# Antibody Fv designs against a STAS-domain protein

The target is a putative NTP binding protein from Chromatiaceae that contains a STAS domain.

Target sequence: MSAGKKKSAQNSVLTLGGELTIYTVTETLSRLRAYLKEHDSCELDLAGVTEIDSAGLQLLLWTRRTAAEQGARFHLAARSDAVAEVLAILQLEPVFDDGSATRAVEDPA

Starting Fv, numbered sequentially along each chain: VH: QVQLQQSGPRLVRPSQTLSLTCAISGDSISNTGSTWSWIRQSPSRGLEWLGRTLYVVLWVNDYAVSVKSRITVNPDTSRNQFTLQLNSVTPEDTALYYCARTYYDESSNSREGFGYWGQGTLVTVSS VL: QSALTQPASVSGSPGQSITISCTGTSSTNLNRGIVNWYQQHPDKAPKVLLYEVSKRPSGVSSRFSGSKSGNTASLTISGLQAEDQADYHCSSPTRTYEVVFGGGTKLTVL

Structure prediction before any mutation:
């Protein structure tokens, strides 16, 4: 089953919606892992996410780390109010607004 | 300091299950920055990564395609250790087996290599 | 079967510089700058020398340096010493959540 084609970058945005929580983490992780296998960059559209908890956030951090480990760019293309609020409360906006996991050159320590 | 201590039998008969344990000190197996791997080495194949386990909000396992149908890596948080199970072994599974840790530093976005290794266990598969 | 190709052996005299190559295929992430190098002395576990092409862990001599061009990474050892006689391995992760190692290079110090 070799297609012989390079990986398509045209439809690289992954859209997640609804709950990004402990109750959906297994399904969401499966989608994220499949997406990362098939794409040269990780672009997430979270505009449809209505709820996010600490498990959902850890999954976003895991996705960013995994993209970086593979040398792929990571970008949150869009975020809902629910996602934006959690990122703002935890002061994680710089982590996700940079658009690239490989560009963290400023060490806080 | 992080230290990895291996244990397990050194002789396994064909068709049986190879089982090894890696005990961790100086780090927690559930540290989300750490990934715990099994790697083997033989003269014919060199270093060969077999699989890993890591904790996110749940345990994630990844396995090399070559052994995916036969391998299980199990974390044990109560004993701070992880195990390798490789089913249906053949003499081609004879190798020096290592456990090893990689670490991702979130603050520096640093992707370190395998910085810590166990002492190695030579496992022979023969009748 | 390794997706990373290294020369089987290299040699050099004390004081010289030598370079060991590691060439990947499209299935590896070497061209994205994700390659690590390990030194292995006989009967010892590998020891990380470089990660992310050229970054040195604490305690690794600046005589070890790394570079990358396209799909080929290079480990350079300057001021070669007898203690550098060892096997050297490169590695890189794949997109399928695996890690691959090169076949290894035996360095002989003449």
């Amino acid at each position: 089953m070799s297609a012989g084609k390079k990986k398509s970058a045209q439809n690289s945005v992954l859209t997640l919606g609804g709950e990004l929580t402990i109750y959906t983490v297994t399904e969401t992780l499966s989608r994220l892992r499949a997406y990362l296998k098939e794409h040269d960059s990780c672009e997430l559209d979270l505009a449809g996410v209505t709820e996010i908890d600490s498990a959902g956030l850890q999954l976003l951090l895991w996705t960013r780390r995994t993209a970086a480990e593979q040398g792929a760019r990571f970008h949150l293309a869009a975020r809902s109010d629910a996602v934006a609020e959690v990122l703002a409360i935890l002061q994680l906006e710089p982590v996700f607004d940079d658009g690239s996991a490989t560009r963290a050159v400023e060490d806080p320590a | 300091q992080v230290q990895l201590q291996q244990s397990g039998p050194r002789l396994v008969r064909p068709s049986q299950t190879l089982s090894l344990t890696c005990a961790i000190s100086g780090d927690s197996i559930s540290n989300t920055g750490s990934t715990w791997s099994w790697i083997r080495q033989s003269p014919s194949r060199g270093l060969e990564w077999l699989g890993r386990t890591l904790y996110v909000v749940l345990w994630v396992n990844d396995y090399a395609v070559s052994v995916k149908s036969r391998i299980t890596v199990n974390p044990d948080t109560s004993r701070n250790q992880f195990t390798l199970q490789l089913n249906s072994v053949t003499p081609e599974d004879t190798a020096l087996y290592y456990c090893a840790r990689t670490y991702y530093d979130e603050s520096s976005n640093s992707r370190e290599g395998f910085g810590y290794w166990g002492q190695g266990t030579l496992v022979t598969v023969s009748s | 079967q390794s997706a990373l190709t290294q020369p089987a052996s290299v040699s050099g005299s004390p004081g010289q510089s030598i370079t060991i190559s590691c060439t990947g295929t499209s299935s590896t992430n070497l061209n994205r700058g994700i390659v690590n190098w390990y030194q292995q002395h006989p009967d010892k576990a590998p020891k990380v020398l470089l990660y992310e092409v050229s970054k040195r862990p604490s305690g690794v001599s600046s005589r070890f340096s790394g570079s990358k061009s396209g799909n080929t990474a290079s480990l350079t050892i300057s001021g070669l010493q007898a203690e550098d006689q060892a096997d050297y391995h490169c590695s890189s992760p794949t997109r399928t959540y695996e890690v691959v190692f090169g076949g290894g290079t035996k360095l002989t110090v003449l």

Every structure and binding outcome here comes from prediction, and nothing has been measured.

## CDR-H1, CDR-H3 and CDR-L3

Q: What does H:Gly33Asn/H:Asn109Tyr, in CDR-H1 and CDR-H3, do to the starting Fv? (H: and L: mark the heavy and light chains; target residues have no prefix.)

A: Predicted affinity rises. H:Tyr109 gives up the asparagine's hydrogen bond to the Ala101 backbone and rests against Arg64, plausibly a good partner for an aromatic ring. H:Asn33, like the glycine, only grazes Arg65. Elsewhere, H:Glu106 gains a salt bridge to Arg65 and L:Tyr97 loses contact with Thr66. Neither edit can be credited alone. This design becomes the template, the running best on which further edits are made and judged.

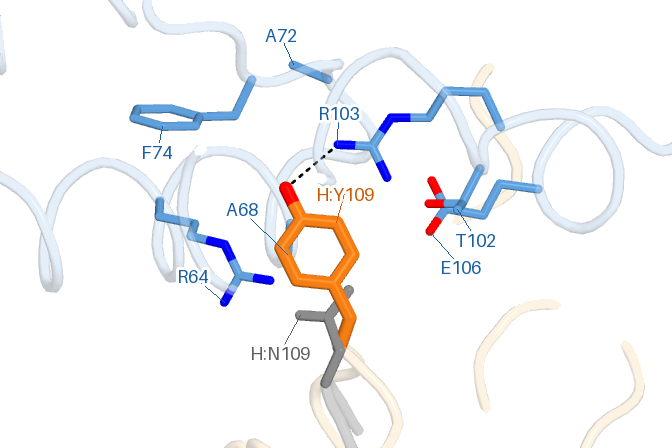
H:Asn109Tyr is shown with the old side chain gray, the new one orange, and target residues including Arg64 and Ala68 blue. Here and below, any dashes link polar atoms that lie close in one sampled model; the description keeps to bonds found in a majority of the models.

Q: How does L:Arg95Asn, in CDR-L3, compare with the template?

A: Predicted affinity is about the same, and the template stays. The salt bridge to Asp40 disappears, leaving the asparagine only faint contact with Leu36, Lys37 and Gln70. That bridge may be dispensable because L:Arg32 also pairs with Asp40.

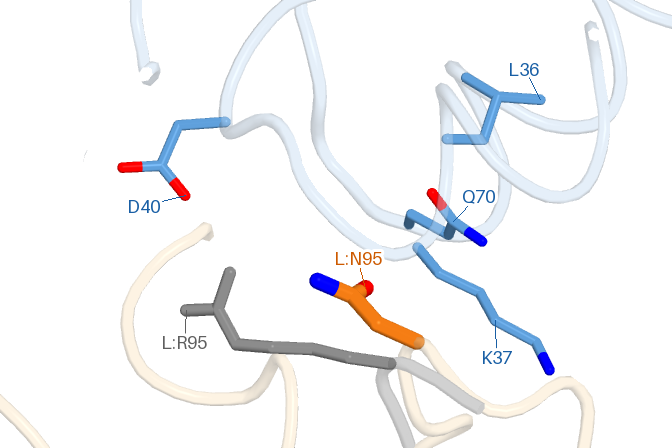
L:Arg95Asn is shown with Leu36, Lys37, Asp40 and Gln70.

Q: What follows from L:Tyr97Gln, in the same loop?

A: It is predicted to weaken binding greatly. The tyrosine lies against Arg33 and Lys37 on a target helix and hydrogen-bonds to the Arg33 backbone. Glutamine keeps only the Lys37 contact, and L:Ile34 loses its packing with Gln70. The broad ring probably suits the long hydrocarbon stems of these basic side chains.

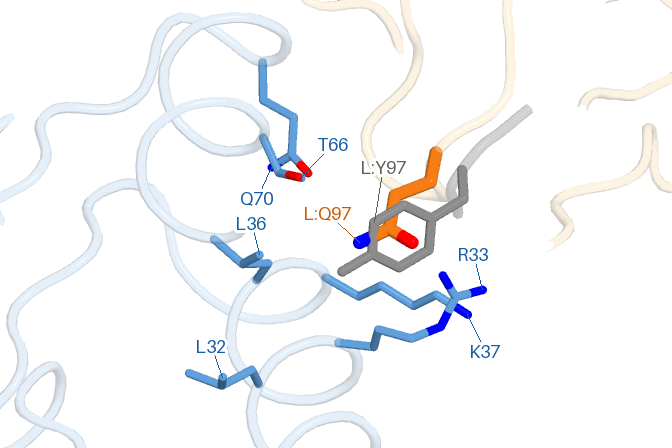
L:Tyr97Gln appears with target residues including Arg33 and Lys37.

Q: And L:Tyr97Thr?

A: Predicted affinity is lower than the template's, so the tyrosine stays. Threonine loses the Arg33 and Lys37 contacts and merely brushes Gln70. The heavy chain loses salt bridges to Arg65 and Glu69 but gains hydrogen bonds to Arg65 and the Ala68 backbone. The contacts do not clearly explain why threonine costs less than glutamine.

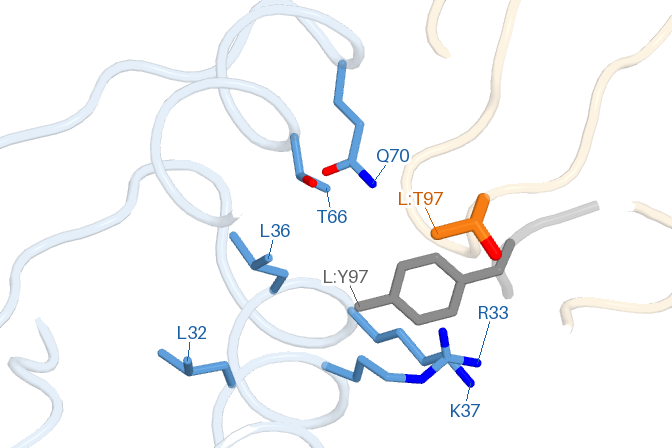
L:Tyr97Thr is drawn with target residues including Arg33, Lys37 and Gln70.

## CDR-H2 and CDR-H3

Q: What happens when H:Arg52Gly removes a side chain from CDR-H2?

A: Predicted affinity holds steady, and the edit is not carried forward. A salt bridge to Glu69 is lost, while H:Val60 gains contact with Arg33 and L:Arg95 hydrogen-bonds to the backbones of Lys37 and His39. These gains may offset the loss, or the bridge may be worth little.

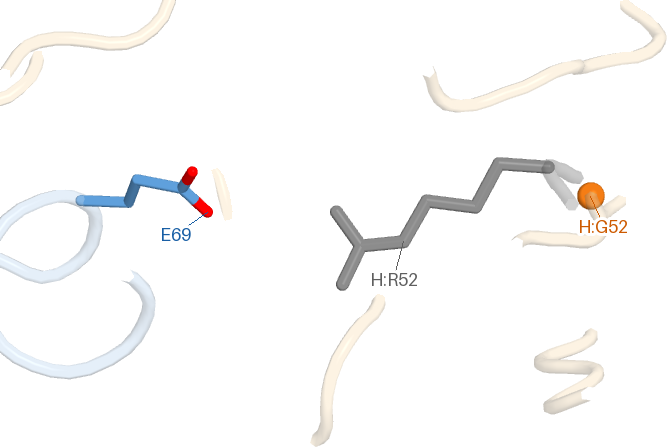
H:Arg52Gly is shown beside Glu69.

Q: How does the design with H:Val57Leu/H:Arg111Lys, in CDR-H2 and CDR-H3, fare?

A: The pair is expected to reduce affinity and is dropped. Leucine keeps the valine's contacts with Val25, Ala55 and Gln58 and adds Leu59, while lysine preserves the packing and salt bridge with Glu69. The losses lie elsewhere: H:Arg52 no longer pairs with Glu69, and L:Ile34 parts from Gln70. These changes do not reveal which edit is responsible.

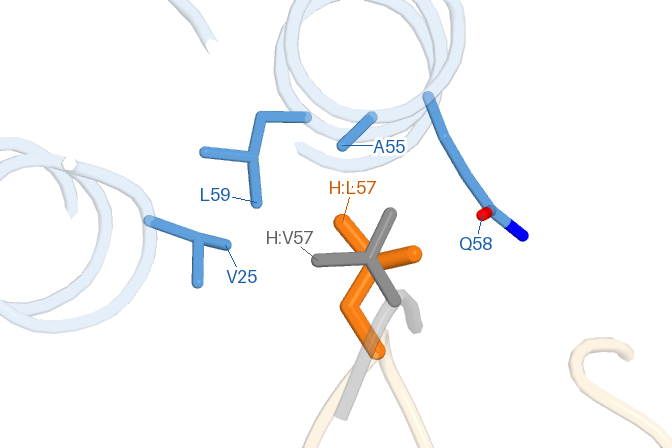
H:Val57Leu appears with Val25, Ala55, Gln58 and Leu59.

Q: What is the effect of H:Tyr104Asp, in CDR-H3?

A: Predicted affinity falls sharply. In the template, the tyrosine hydrogen-bonds to Arg64 and lies against Arg65. With aspartate, the Fv cannot be placed reliably on the target. An acid might seem a natural partner for two arginines, but the result suggests that reach and aromatic surface matter more here than charge.

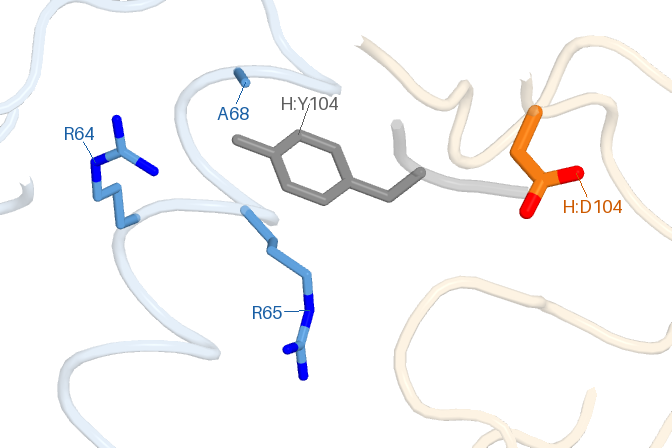
H:Tyr104Asp is laid onto the template's pose, with Arg64, Arg65 and Ala68.

## Loops of both chains

Q: Does L:Arg32Tyr, in CDR-L1, change the prediction?

A: Predicted affinity is essentially unchanged, and the template keeps its arginine. That residue forms a salt bridge with Asp40, hydrogen-bonds to the Gln70 backbone and touches Gly71. Tyrosine instead makes a hydrogen bond with Gly71 between the two backbones. Two other light-chain contacts with Gln70 and the H:Arg52 salt bridge also go, so the contacts alone do not explain this tolerance.

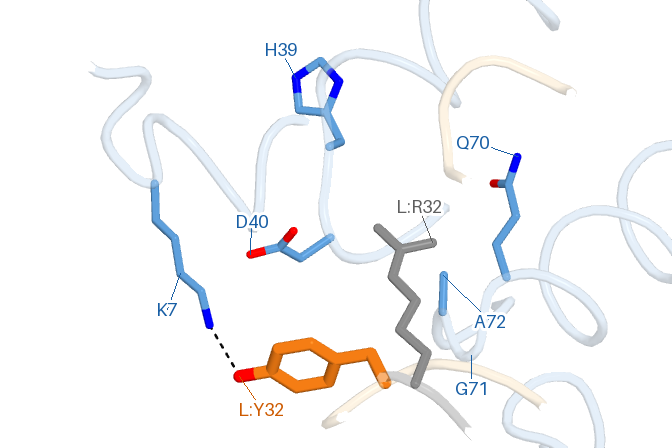
L:Arg32Tyr is drawn with target residues including Asp40, Gln70 and Gly71.

Q: What comes of H:Asn33Trp/L:Ile34Met, in CDR-H1 and CDR-L1?

A: Binding is predicted to stay much as it is, and neither edit is kept. Tryptophan settles against Arg65, which the asparagine hardly reaches, and methionine covers Glu69, Gln70 and Gly71 as isoleucine does. The salt bridges from H:Arg52 to Glu69 and from H:Glu106 to Arg65 are lost, perhaps cancelling the added packing.

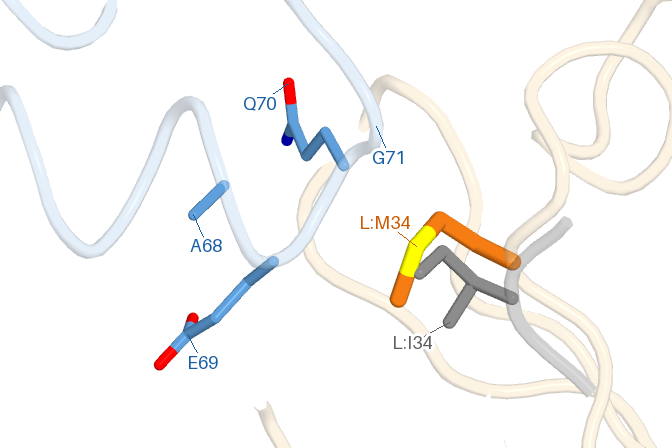
L:Ile34Met is shown with Ala68, Glu69, Gln70 and Gly71.

Q: Back in CDR-H2, what does H:Arg52Leu do?

A: It is predicted to diminish binding severely, and no dependable model of the complex emerges. Losing the Glu69 salt bridge is unlikely to be the whole reason, since glycine is tolerated. A branched, nonpolar side chain may fit poorly beside that carboxylate or disturb the neighboring loops.

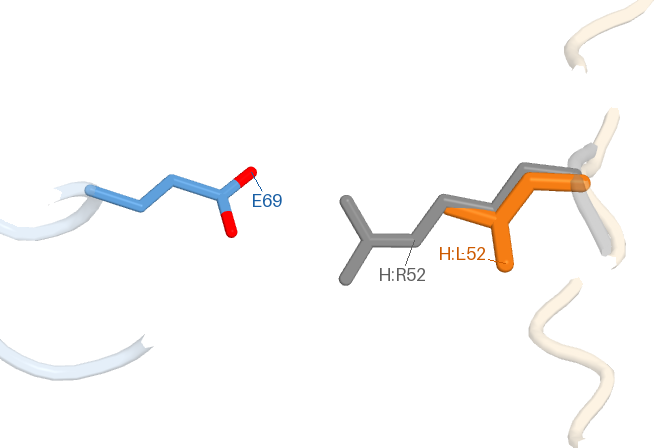
H:Arg52Leu is overlaid on the template's pose, next to Glu69.

Q: How does H:Thr32Ser/L:Tyr97Arg, in CDR-H1 and CDR-L3, turn out?

A: Predicted affinity is far lower, and the Fv's position on the target becomes uncertain. In the template, H:Thr32 only skims Gln58 and Arg65, whereas L:Tyr97 engages Arg33 and Lys37. Replacing that ring with a positive charge beside two basic residues is the likelier cause, although the serine is not tested alone.

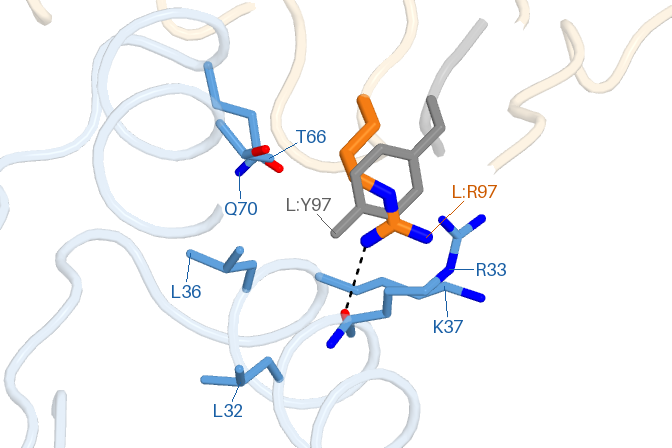
L:Tyr97Arg appears with target residues including Arg33, Leu36 and Lys37.

Q: What about L:Ile34Val/L:Tyr97His, in CDR-L1 and CDR-L3?

A: This design is expected to reduce affinity greatly, so the template stands. The shorter valine scarcely reaches Glu69, Gln70 and Gly71. Histidine keeps the hydrogen bond to the Arg33 backbone but loses the packing against Arg33 and Lys37. Heavy-chain contacts shift too, with gains at Ala68 and lost salt bridges to Arg65 and Glu69. Both edits thin the packing, and either could contribute.

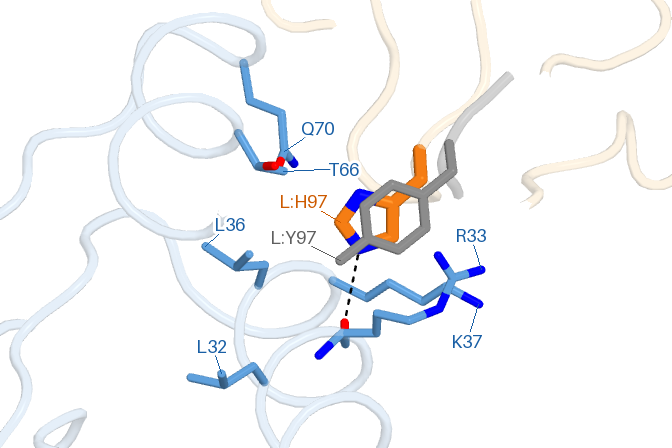
L:Tyr97His is drawn with target residues including Arg33 and Lys37.

## CDR-L3 and CDR-H3

Q: What does L:Thr96Asn, in CDR-L3, do?

A: The edit is predicted to boost binding, and this design becomes the template. Old and new side chains both make only glancing contact with Lys37, but neighboring L:Arg95 gains a hydrogen bond to the Lys37 backbone. The benefit may therefore be indirect, arising from the shape of the loop.

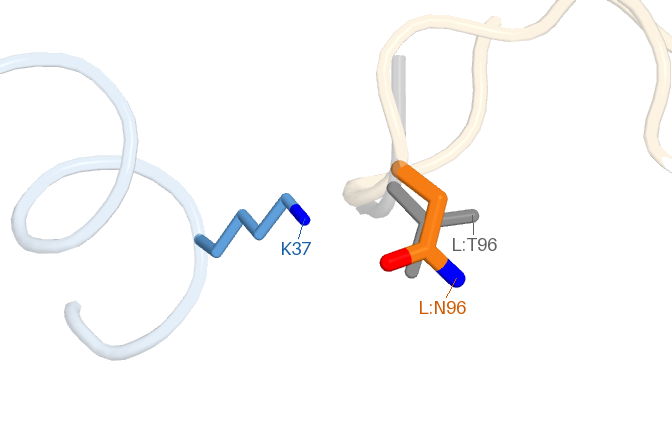
L:Thr96Asn is shown beside Lys37.

Q: How does L:Pro93Ile, in the same loop, fare?

A: Predicted affinity falls steeply, and the proline stays. Isoleucine presses against Glu69 and Gln70, where proline only grazes Glu69, but the Fv shifts on the target. H:Leu58 loses Val25, H:Tyr109 loses Ala101, and L:Arg32 loses its hydrogen bond to the Gln70 backbone. The compact, rigid proline probably helps both chains seat together.

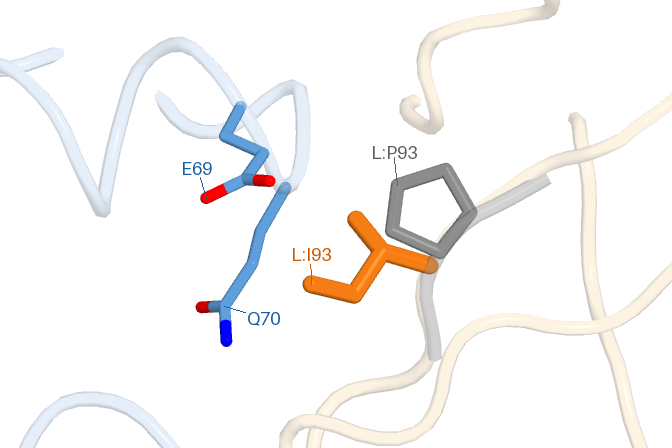
L:Pro93Ile appears with Glu69 and Gln70.

Q: What follows from H:Tyr104Trp, in CDR-H3?

A: It is predicted to strengthen binding and joins the template. The tyrosine lies against Arg65, while the larger indole spans Arg65, Ala68 and Glu69. H:Val57 adds contact with Leu59, and H:Tyr109 gains a hydrogen bond to Arg64 while losing Ala101. Together with the aspartate result, this suggests that the helix face suits a broad aromatic surface.

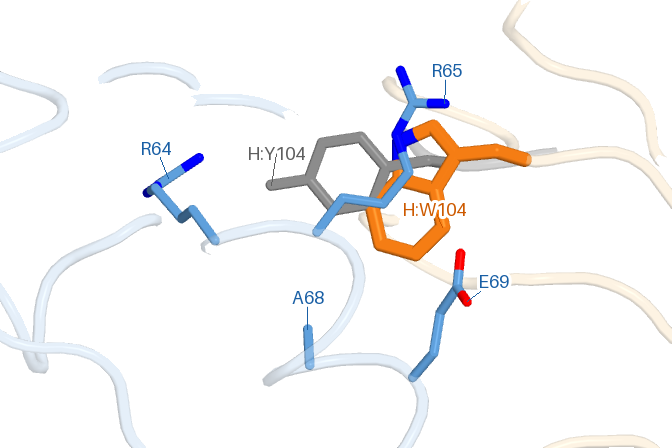
H:Tyr104Trp is shown with Arg64, Arg65, Ala68 and Glu69.

## The whole interface

The best design of the series carries H:Gly33Asn/H:Tyr104Trp/H:Asn109Tyr/L:Thr96Asn. Its predicted affinity is far higher than that of the starting Fv, and its interface is modelled with confidence.

Final sequence: VH: QVQLQQSGPRLVRPSQTLSLTCAISGDSISNTNSTWSWIRQSPSRGLEWLGRTLYVVLWVNDYAVSVKSRITVNPDTSRNQFTLQLNSVTPEDTALYYCARTYWDESSYSREGFGYWGQGTLVTVSS VL: QSALTQPASVSGSPGQSITISCTGTSSTNLNRGIVNWYQQHPDKAPKVLLYEVSKRPSGVSSRFSGSKSGNTASLTISGLQAEDQADYHCSSPTRNYEVVFGGGTKLTVL

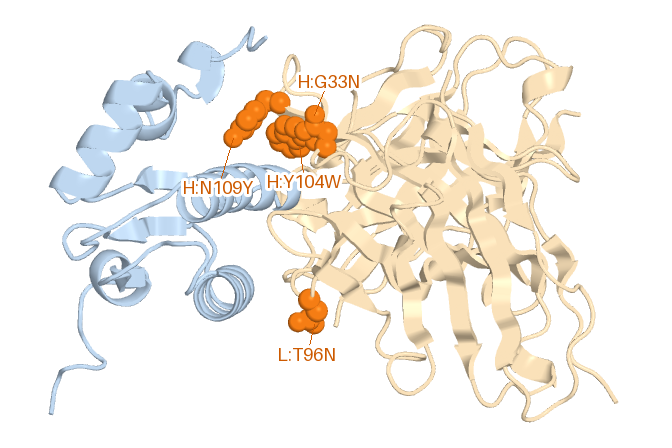
The final complex shows the target in pale blue and the binder in pale orange, with side chains that differ from the start as orange spheres.

The predictions favor aromatic side chains laid against the target's helices: tryptophan at H:104 over Arg65, Ala68 and Glu69, and tyrosine at L:97 against Arg33 and Lys37. H:Tyr109 on Arg64 and H:Asn33, which hydrogen-bonds to Arg65 in the final model, are supported only as a pair. CDR-L3 does best with proline at L:93 and asparagine at L:96.

Nonpolar H:Val56, H:Val57 and H:Leu58 cover a patch that includes Val25, Leu29, Leu59 and Trp62. H:Arg111 pairs with Glu69, and L:Ile34 lies along Glu69 to Gly71. None of these is edited alone, so their individual worth is uncertain. The salt bridges from L:Arg32, L:Arg95 and H:Arg52 can each be lost with little predicted cost, given a suitable replacement.

The predictions argue against aspartate at H:104, leucine at H:52, isoleucine at L:93 and every tested replacement of L:Tyr97. They also caution that an edit can add local contacts while unsettling the wider interface.